Biochemist: The target is the cell division protein ZapA from Clostridia, or possibly one domain of it: MMKNIIVEIAGREYQLKTDEDAEYVRELANIVTVKVLEIKRDSGASALDCATMAALDFADRYCKEMLNKKKPSTKKQATAQTQTEPTKLL

The starting binder is a nanobody: QVQLQESGGGLVQPGGSLRLSCAASGFLSSYKYMYWVRQAPEKGLEWVSTIEVSSGSPYYKDSVKGRFTVSRDNAKNTLYLQMNSLKPEDAAQYYCATSEYDGDRLEFYRGQGTQVTVSS

The predicted pose of the binder on its target:
């Protein structure tokens, strides 16, 4: 059953229609929020630019995870960032 | 402006426990959410736990569910993280954090952190 839930992502509230478990969606919201805040700390960029760069970072992780499933070797990967991120998107 | 100070870190053996505290200089009730995040050397910030300040409702990263408990005491402006059954992968600098968004500016507030080391 589709339902409306309210989640906060990086200081803004969003009303989402979903049939997913609310706890799962809030977990996703928290993961995104921390990435956006990390980018804000490291770049000082606008909220929009930080969210866009966070989306790019998640897209990179997704694409790399898809490549990793296609071969047996594993890249030595750290999280994306300006300093200690394993993915150098910042 | 929020000032946050973490404490309670230390060295423990695998399976051990620690209780972290986060003292805030302002009113916790002025924020909807407070976060525990952590950072291991040469890694990015990792979300650990969130608490909705008004209700006390907690949220946890999957890998810490059942082992960590977040709570707050609004009267003391203090956030807590009880960490049980600690594992080597939990070793990190731990920060309490919050954000503020005024429709134009996003601000990230965190303390200086407290170190958690897990080793035999």
């Amino acid at each position: 059953m589709m339902k409306n839930i309210i989640v906060e992502i990086a200081g803004r509230e969003y009303q989402l229609k979903t049939d997913e478990d609310a706890e799962y969606v809030r977990e996703l919201a928290n993961i995104v929020t921390v990435k956006v805040l990390e980018i804000k700390r490291d770049s000082g960029a606008s909220a929009l630019d930080c969210a866009t760069m966070a989306a790019l970072d998640f897209a990179d992780r997704y694409c790399k995870e898809m490549l990793n499933k296609k071969k047996p070797s594993t890249k030595k990967q750290a999280t994306a960032q300006t300093q200690t991120e394993p993915t150098k998107l910042l | 402006q929020v000032q946050l100070q973490e404490s309670g870190g230390g060295l423990v053996q695998p399976g051990g426990s620690l209780r972290l505290s986060c003292a805030a200089s302002g009113f916790l009730s002025s924020y909807k959410y407070m976060y525990w995040v952590r950072q291991a050397p040469e890694k990015g910030l990792e979300w650990v736990s969130t608490i909705e300040v008004s209700s006390g409702s907690p949220y946890y990263k999957d890998s810490v569910k059942g082992r960590f408990t977040v709570s707050r005491d609004n009267a003391k402006n203090t956030l807590y993280l009880q960490m049980n059954s600690l594992k080597p992968e939990d070793a990190a600098q731990y920060y309490c954090a919050t954000s503020e968004y005024d429709g134009d500016r996003l601000e990230f507030y965190r303390g200086q952190g407290t170190q958690v080391t897990v080793s035999s």

Where does it sit, numbering each chain sequentially rather than by an antibody scheme?

Structural biologist: Every structure and binding outcome here is computed, not measured. The nanobody lies along a target helix running from about Glu23 to Arg41. Its framework residues Trp47, Val37 and Leu45 cover target Glu27, Asn30, Val34, Glu38 and Arg41. From CDR1, Tyr35 rests on target Thr33, while CDR3 residues Ser99, Leu106 and Phe108 gather around target Leu37. Binder Lys32, Tyr33 and Tyr101 reach the target's strands and loop between Glu8 and Glu13.

Biochemist: Call the best design so far the reference. Does Glu100Arg strengthen or weaken the complex?

Structural biologist: Neither, by prediction, so the starting design remains the reference. Neither side chain at this CDR3 position keeps a steady hold on the target, which probably explains why reversing the charge matters so little. Binder Tyr101 gains a hydrogen bond to target Arg12, without evident benefit.

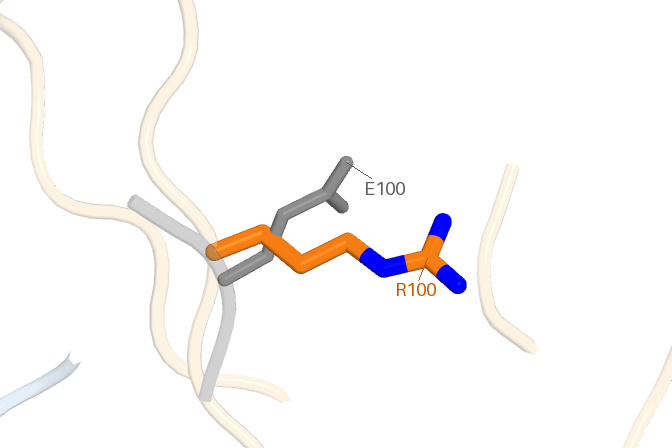
Glu100Arg, with the old side chain gray and the new one orange; target residues, blue in close-ups, are too distant to appear here. Throughout, dashed lines are the polar contacts of just the one model drawn; some don't hold up in repeat predictions, and the text doesn't count them.

Biochemist: So if I introduce Tyr33Val + Phe108Ile, does binding go down?

Structural biologist: No, predicted binding holds steady, and the reference stays. Valine still lies against target Glu8. Isoleucine keeps target Leu37 and trades Arg41 for Lys40. Binder Leu45, Ser99 and Leu106 lose some packing, yet the pair of aromatic rings appears replaceable.

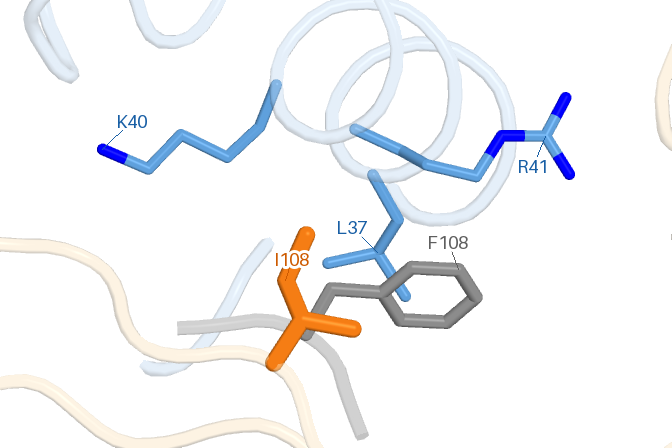
Phe108Ile beside target Leu37, Lys40 and Arg41.

Biochemist: True or false: with Lys32Tyr + Phe108Arg, the nanobody no longer binds as well as the reference.

Structural biologist: True, it is predicted to bind far less well, with no reliable placement on the target. The mutant removes the lysine that forms a salt bridge with target Glu13 and brings positive charge near target Lys40 and Arg41. Either could hurt, and their effects can't be separated here.

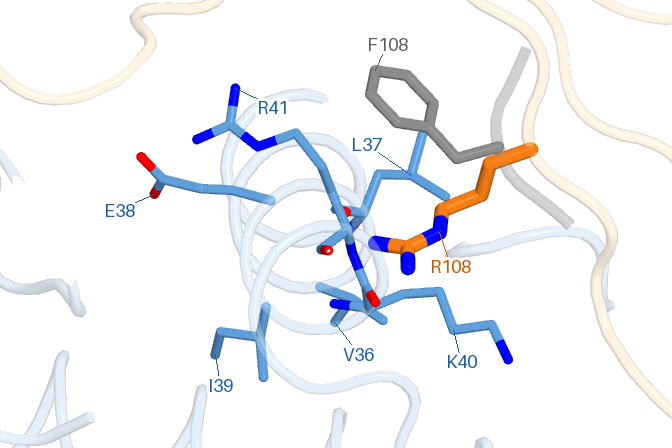
Phe108Arg laid onto the reference pose, with target residues Val36 through Arg41.

Biochemist: If the binder carried Ser99Ile, would its binding get stronger?

Structural biologist: Yes, it is predicted to get stronger, and this mutant becomes the reference. Serine touches only target Leu37, whereas isoleucine also reaches Ala10 and Gly11 in the target's loop. The larger, nonpolar side chain plausibly fills the space between helix and loop. Binder Lys32 also gains a salt bridge to target Glu8, while binder Leu106 lets go of target Ala10.

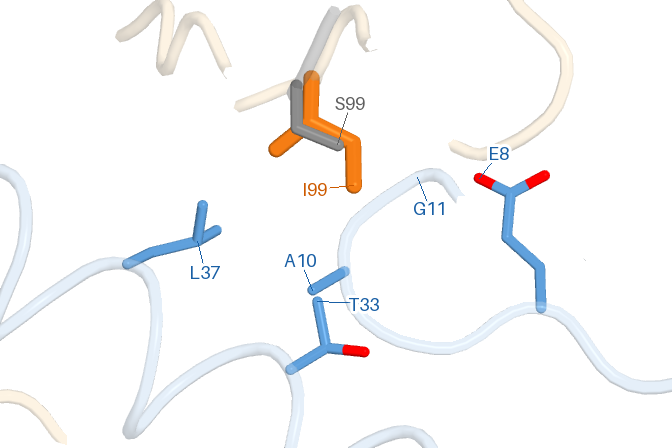
Ser99Ile with target Glu8, Ala10, Gly11, Thr33 and Leu37.

Biochemist: Should Tyr33Ile + Tyr35Arg be considered a gain-of-binding mutant?

Structural biologist: No, the predicted loss is large, and the model finds no dependable binding position. In the reference, these CDR1 tyrosines lie against target Glu8 and Thr33, respectively. Arginine may be poorly suited to the nonpolar target residues Val34 and Leu37 nearby, but I can't blame one substitution alone.

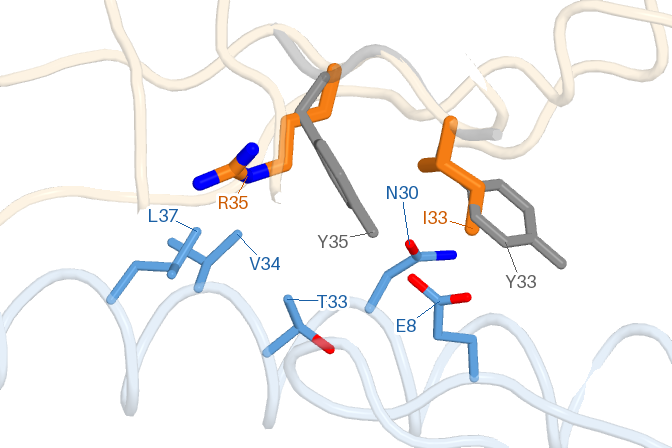
Tyr33Ile + Tyr35Arg laid onto the reference pose, near target Glu8, Thr33, Val34 and Leu37.

Biochemist: I'm curious whether Arg105Asp leaves the target bound more firmly.

Structural biologist: No, about as firmly in the model, so it isn't kept. This CDR3 arginine has no steady partner on the target, and aspartate only grazes target Ser46. Binder Tyr101 gains a hydrogen bond to the backbone of target Ala10, and binder Leu106 settles against target Lys40 and Ala47, but the salt bridge to target Glu8 goes. Those changes may cancel out.

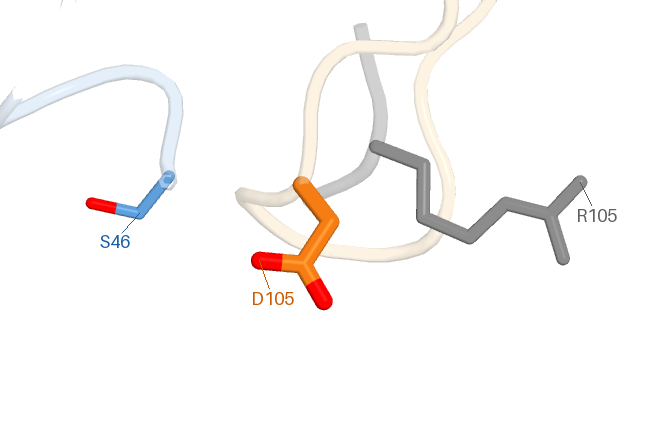
Arg105Asp beside target Ser46.

Biochemist: Does Tyr35Ser strengthen or weaken the complex?

Structural biologist: It weakens the predicted complex greatly, leaving no trustworthy pose. This time position 35 is changed alone. Serine keeps a hydroxyl but lacks the ring and the reach of the tyrosine resting on target Thr33, so I infer that this spot needs a broad packing surface.

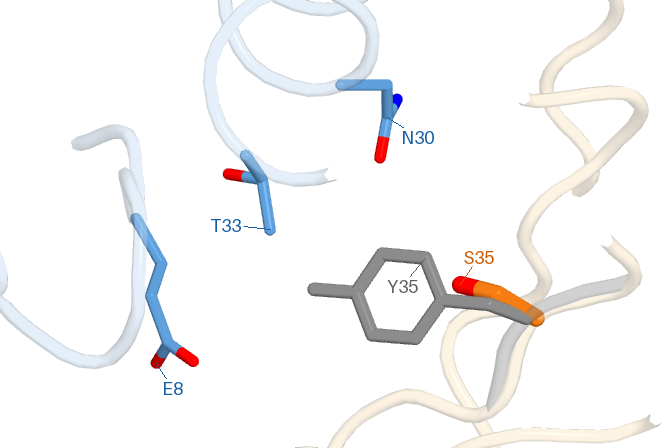
Tyr35Ser laid onto the reference pose, with target Glu8, Asn30 and Thr33.

Biochemist: If I introduce Tyr101Leu + Phe108Arg, does binding go down?

Structural biologist: Yes, predicted binding drops. Leucine preserves the tyrosine's contacts with target Gly11 and Arg12. Arginine keeps target Leu37 and Arg41 and adds Lys40, but its positive charge sits close to that of Arg41. New CDR3 contacts with target Ala47 appear, while the salt bridge to target Glu8 disappears. Repulsion is a reasonable suspect, though losing the ring at binder position 101 could contribute.

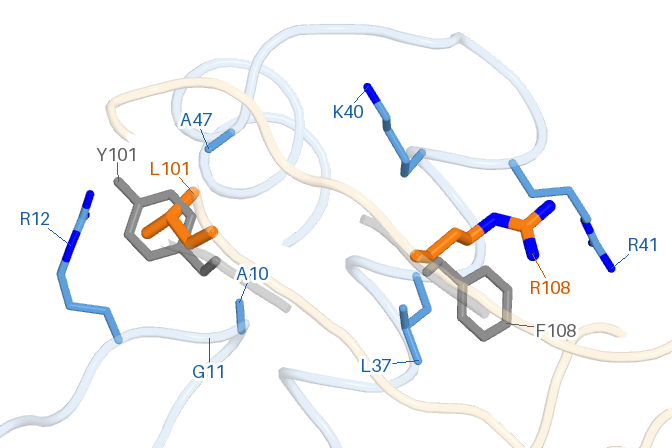
Tyr101Leu + Phe108Arg with target Gly11, Arg12, Leu37, Lys40 and Arg41.

Biochemist: True or false: Tyr35Met binds less well than the reference.

Structural biologist: True, the prediction is weaker binding. Methionine gives up the packing on target Thr33 and merely brushes Val34 and Leu37, and binder Phe108 loses touch with target Arg41. A flexible, hydrophobic chain seems to replace the tyrosine better than serine does, but only in part.

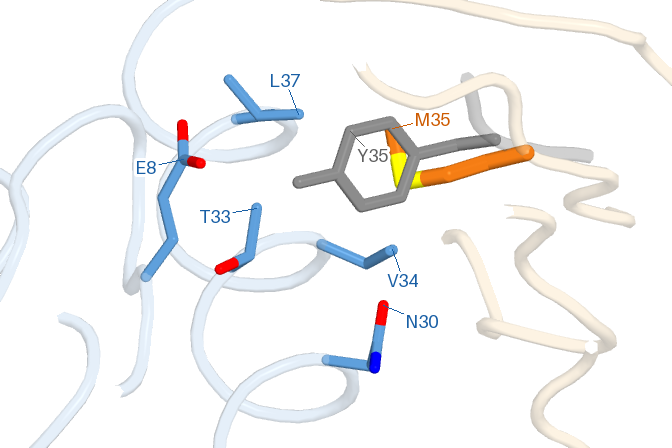
Tyr35Met near target Thr33, Val34 and Leu37.

Biochemist: If the binder carried Ile99Phe + Phe108Tyr, would binding get stronger?

Structural biologist: No, it is expected to weaken instead. Phenylalanine at 99 lies against Thr33 and Leu37 on the target helix, abandoning Ala10 and Gly11 in the loop. Tyrosine at 108 keeps the same partners, target Leu37 and Arg41. The lost loop contacts may explain the result, although the added hydroxyl could also carry a cost.

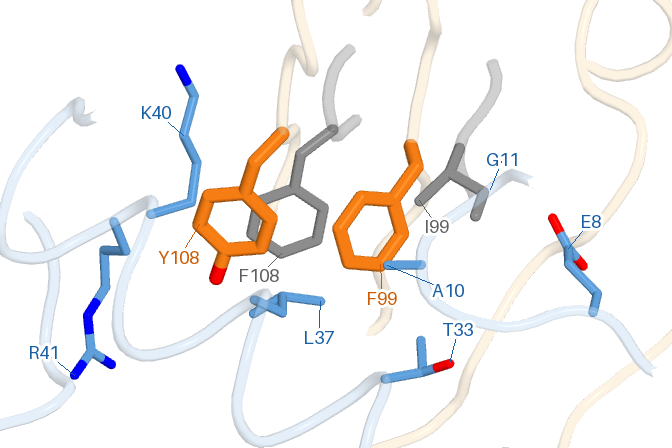
Ile99Phe + Phe108Tyr with target Ala10, Gly11, Thr33, Leu37 and Arg41.

Biochemist: Should Ile99Gln count as a gain of binding?

Structural biologist: No, it is predicted to be neutral, so isoleucine stays. Glutamine also leaves target Ala10 and Gly11, but it keeps Leu37 and forms a hydrogen bond to Glu8. Meanwhile, binder Leu106 regains target Ala10, and binder Arg110 meets target Arg41. A polar bond and these adjustments apparently make up for the lost packing.

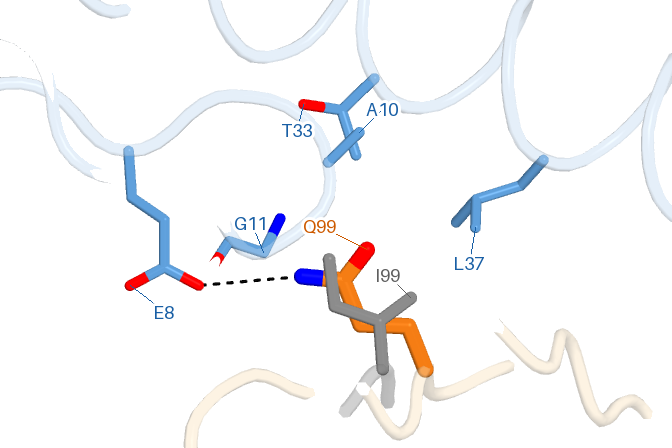
Ile99Gln with target Glu8, Ala10, Gly11 and Leu37.

Biochemist: I wonder whether Tyr35Asp + Ile99Asn holds the target more firmly than the reference does.

Structural biologist: No, far less firmly by prediction, and no convincing arrangement emerges. Short, polar side chains replace the two that cover target Thr33, Leu37, Ala10 and Gly11. Burying aspartate's charge is generally costly, and the single substitutions at binder position 35 suggest that losing the tyrosine could be enough. Asparagine's share is unknown.

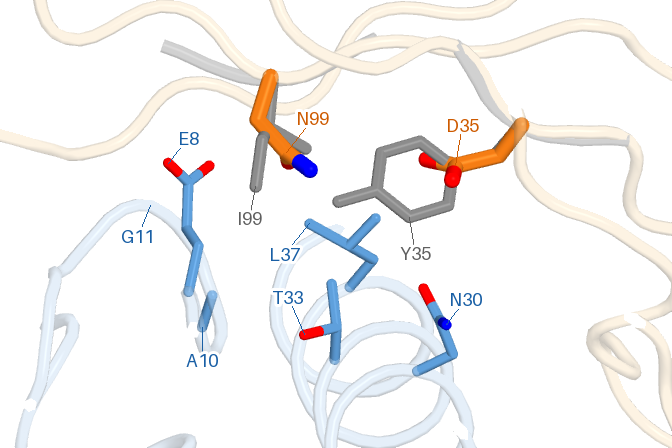
Tyr35Asp + Ile99Asn laid onto the reference pose, near target Ala10, Gly11, Thr33 and Leu37.

Biochemist: Does Tyr35Asp + Leu106Glu strengthen or weaken the complex?

Structural biologist: It weakens it severely in the model, which can't place the nanobody with any certainty. In the reference, binder Leu106 makes a backbone hydrogen bond with target Lys40. Glutamate could in principle pair with that lysine, but nothing suggests it offsets removing the tyrosine from target Thr33. Its own effect isn't isolated.

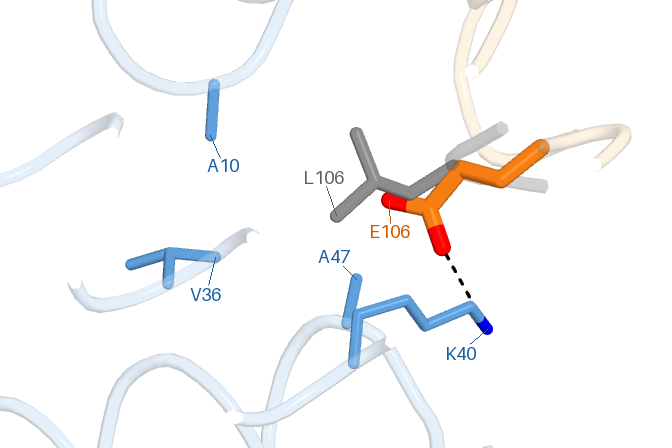
Leu106Glu with target Ala10, Val36, Lys40 and Ala47.

Biochemist: And if I introduce Tyr101Phe, does binding go down?

Structural biologist: No, computed binding holds level, and the reference is unchanged. The ring still covers target Gly11 and Arg12 and now touches Ala47 too. The hydroxyl seems to contribute little here.

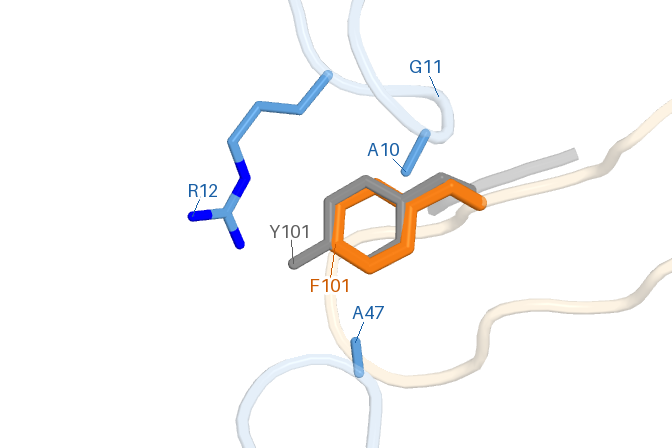
Tyr101Phe beside target Ala10, Gly11, Arg12 and Ala47.

Biochemist: True or false: with Tyr33Asn, the nanobody no longer binds as well.

Structural biologist: False, it is predicted to bind about as well, though the substitution isn't carried forward. Packing against target Glu8 gives way to a hydrogen bond with the same residue. An amide can donate to a carboxylate, so this looks like an even exchange.

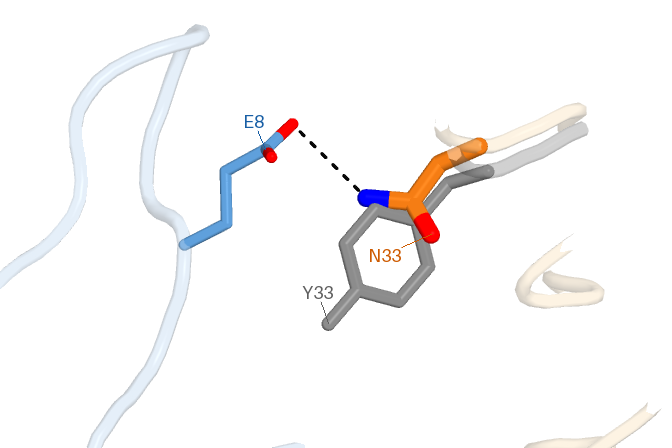
Tyr33Asn beside target Glu8.

Biochemist: If the binder carried Glu100Arg + Phe108Ala, would binding get stronger?

Structural biologist: Yes, much stronger by prediction, and this becomes the reference, with Ile99 retained. Arg100, like the glutamate it replaces, makes no lasting target contact. Alanine, small as it is, keeps target Leu37 and Arg41 and adds Lys40. Binder Ala97 now reaches target Leu37, and binder Tyr101 and Leu106 both meet target Ala47. Removing the ring may let CDR3 settle closer, although this pair alone can't assign the credit.

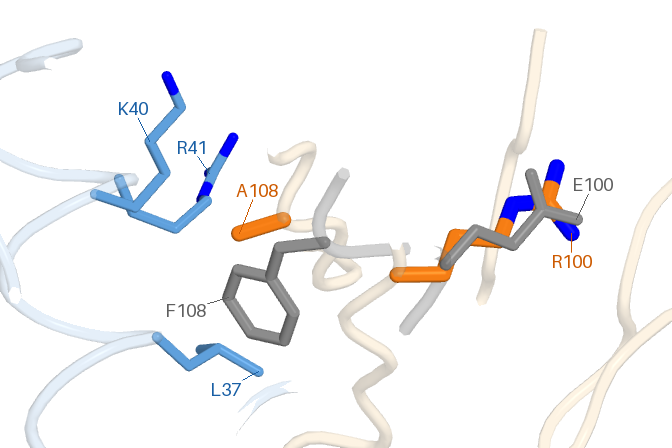
Glu100Arg + Phe108Ala with target Leu37, Lys40 and Arg41.

Biochemist: Should Ala108Phe be considered a gain-of-binding substitution?

Structural biologist: No, it brings a large predicted loss. The pose shifts, position 108 loses target Lys40, and binder Ala97 parts from target Leu37, although binder Tyr101 gains a hydrogen bond to the backbone of target Ala10. Because the binder still carries Arg100, this isolates the alanine as necessary for the previous gain.

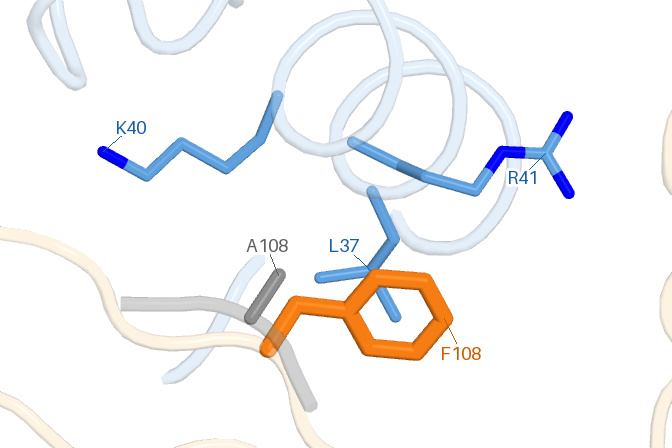
Ala108Phe beside target Leu37, Lys40 and Arg41.

Biochemist: I'm curious whether Ala108Leu leaves the target bound more firmly than the reference does.

Structural biologist: No, much less firmly in the model. Leucine touches the same target residues as alanine, Leu37, Lys40 and Arg41, and binder Gln39 even gains a hydrogen bond to target Arg41. But binder Ala97 again loses target Leu37. I infer that bulk at 108, aromatic or not, prevents the closer fit.

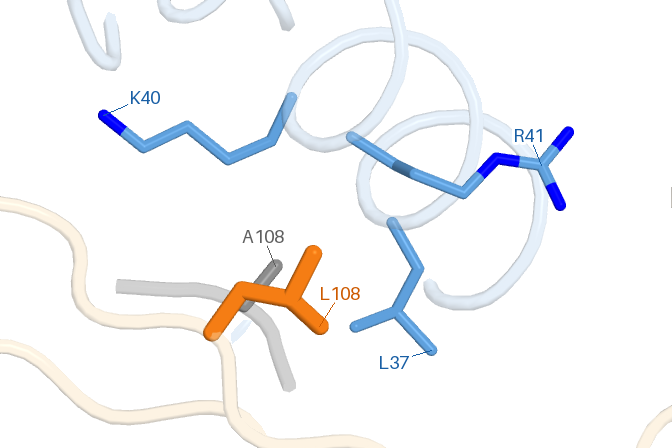
Ala108Leu beside target Leu37, Lys40 and Arg41.

Biochemist: Which design comes out best overall?

Structural biologist: Ser99Ile + Glu100Arg + Phe108Ala, which has a confidently modelled interface and is predicted to bind far better than the start. Its sequence is: QVQLQESGGGLVQPGGSLRLSCAASGFLSSYKYMYWVRQAPEKGLEWVSTIEVSSGSPYYKDSVKGRFTVSRDNAKNTLYLQMNSLKPEDAAQYYCATIRYDGDRLEAYRGQGTQVTVSS

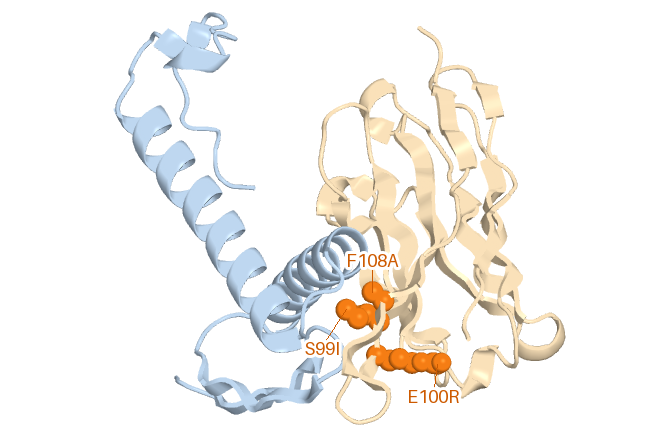
The whole final complex, with the target pale blue, the binder pale orange and the side chains that differ from the start as orange spheres.

Biochemist: So what does this target want from a binder?

Structural biologist: The predictions favor a close fit along its helix, with a reach across to its loop. Binder Val37, Leu45 and Trp47 provide a hydrophobic bed for target Val34. Binder Thr50 hydrogen-bonds to target Asn30, binder Tyr59 lies on target Arg26, and binder Lys65 pairs with target Glu23, though none of these positions is varied.

Among the binder positions that are varied, the predictions favor tyrosine at 35 against target Thr33, and a small side chain, alanine, at 108 against target Leu37, Lys40 and Arg41. Position 99 does best linking target Leu37 to the neighboring loop or strand, through isoleucine's packing or glutamine's hydrogen bond. Position 101 accepts tyrosine or phenylalanine, and 33, 100 and 105 tolerate quite different side chains. Arg100 is carried along without any demonstrated benefit of its own.

The predictions argue against replacing binder Tyr35, above all with a small polar or charged residue, and against bulk at 108, where positive charge beside target Arg41 is probably a further liability.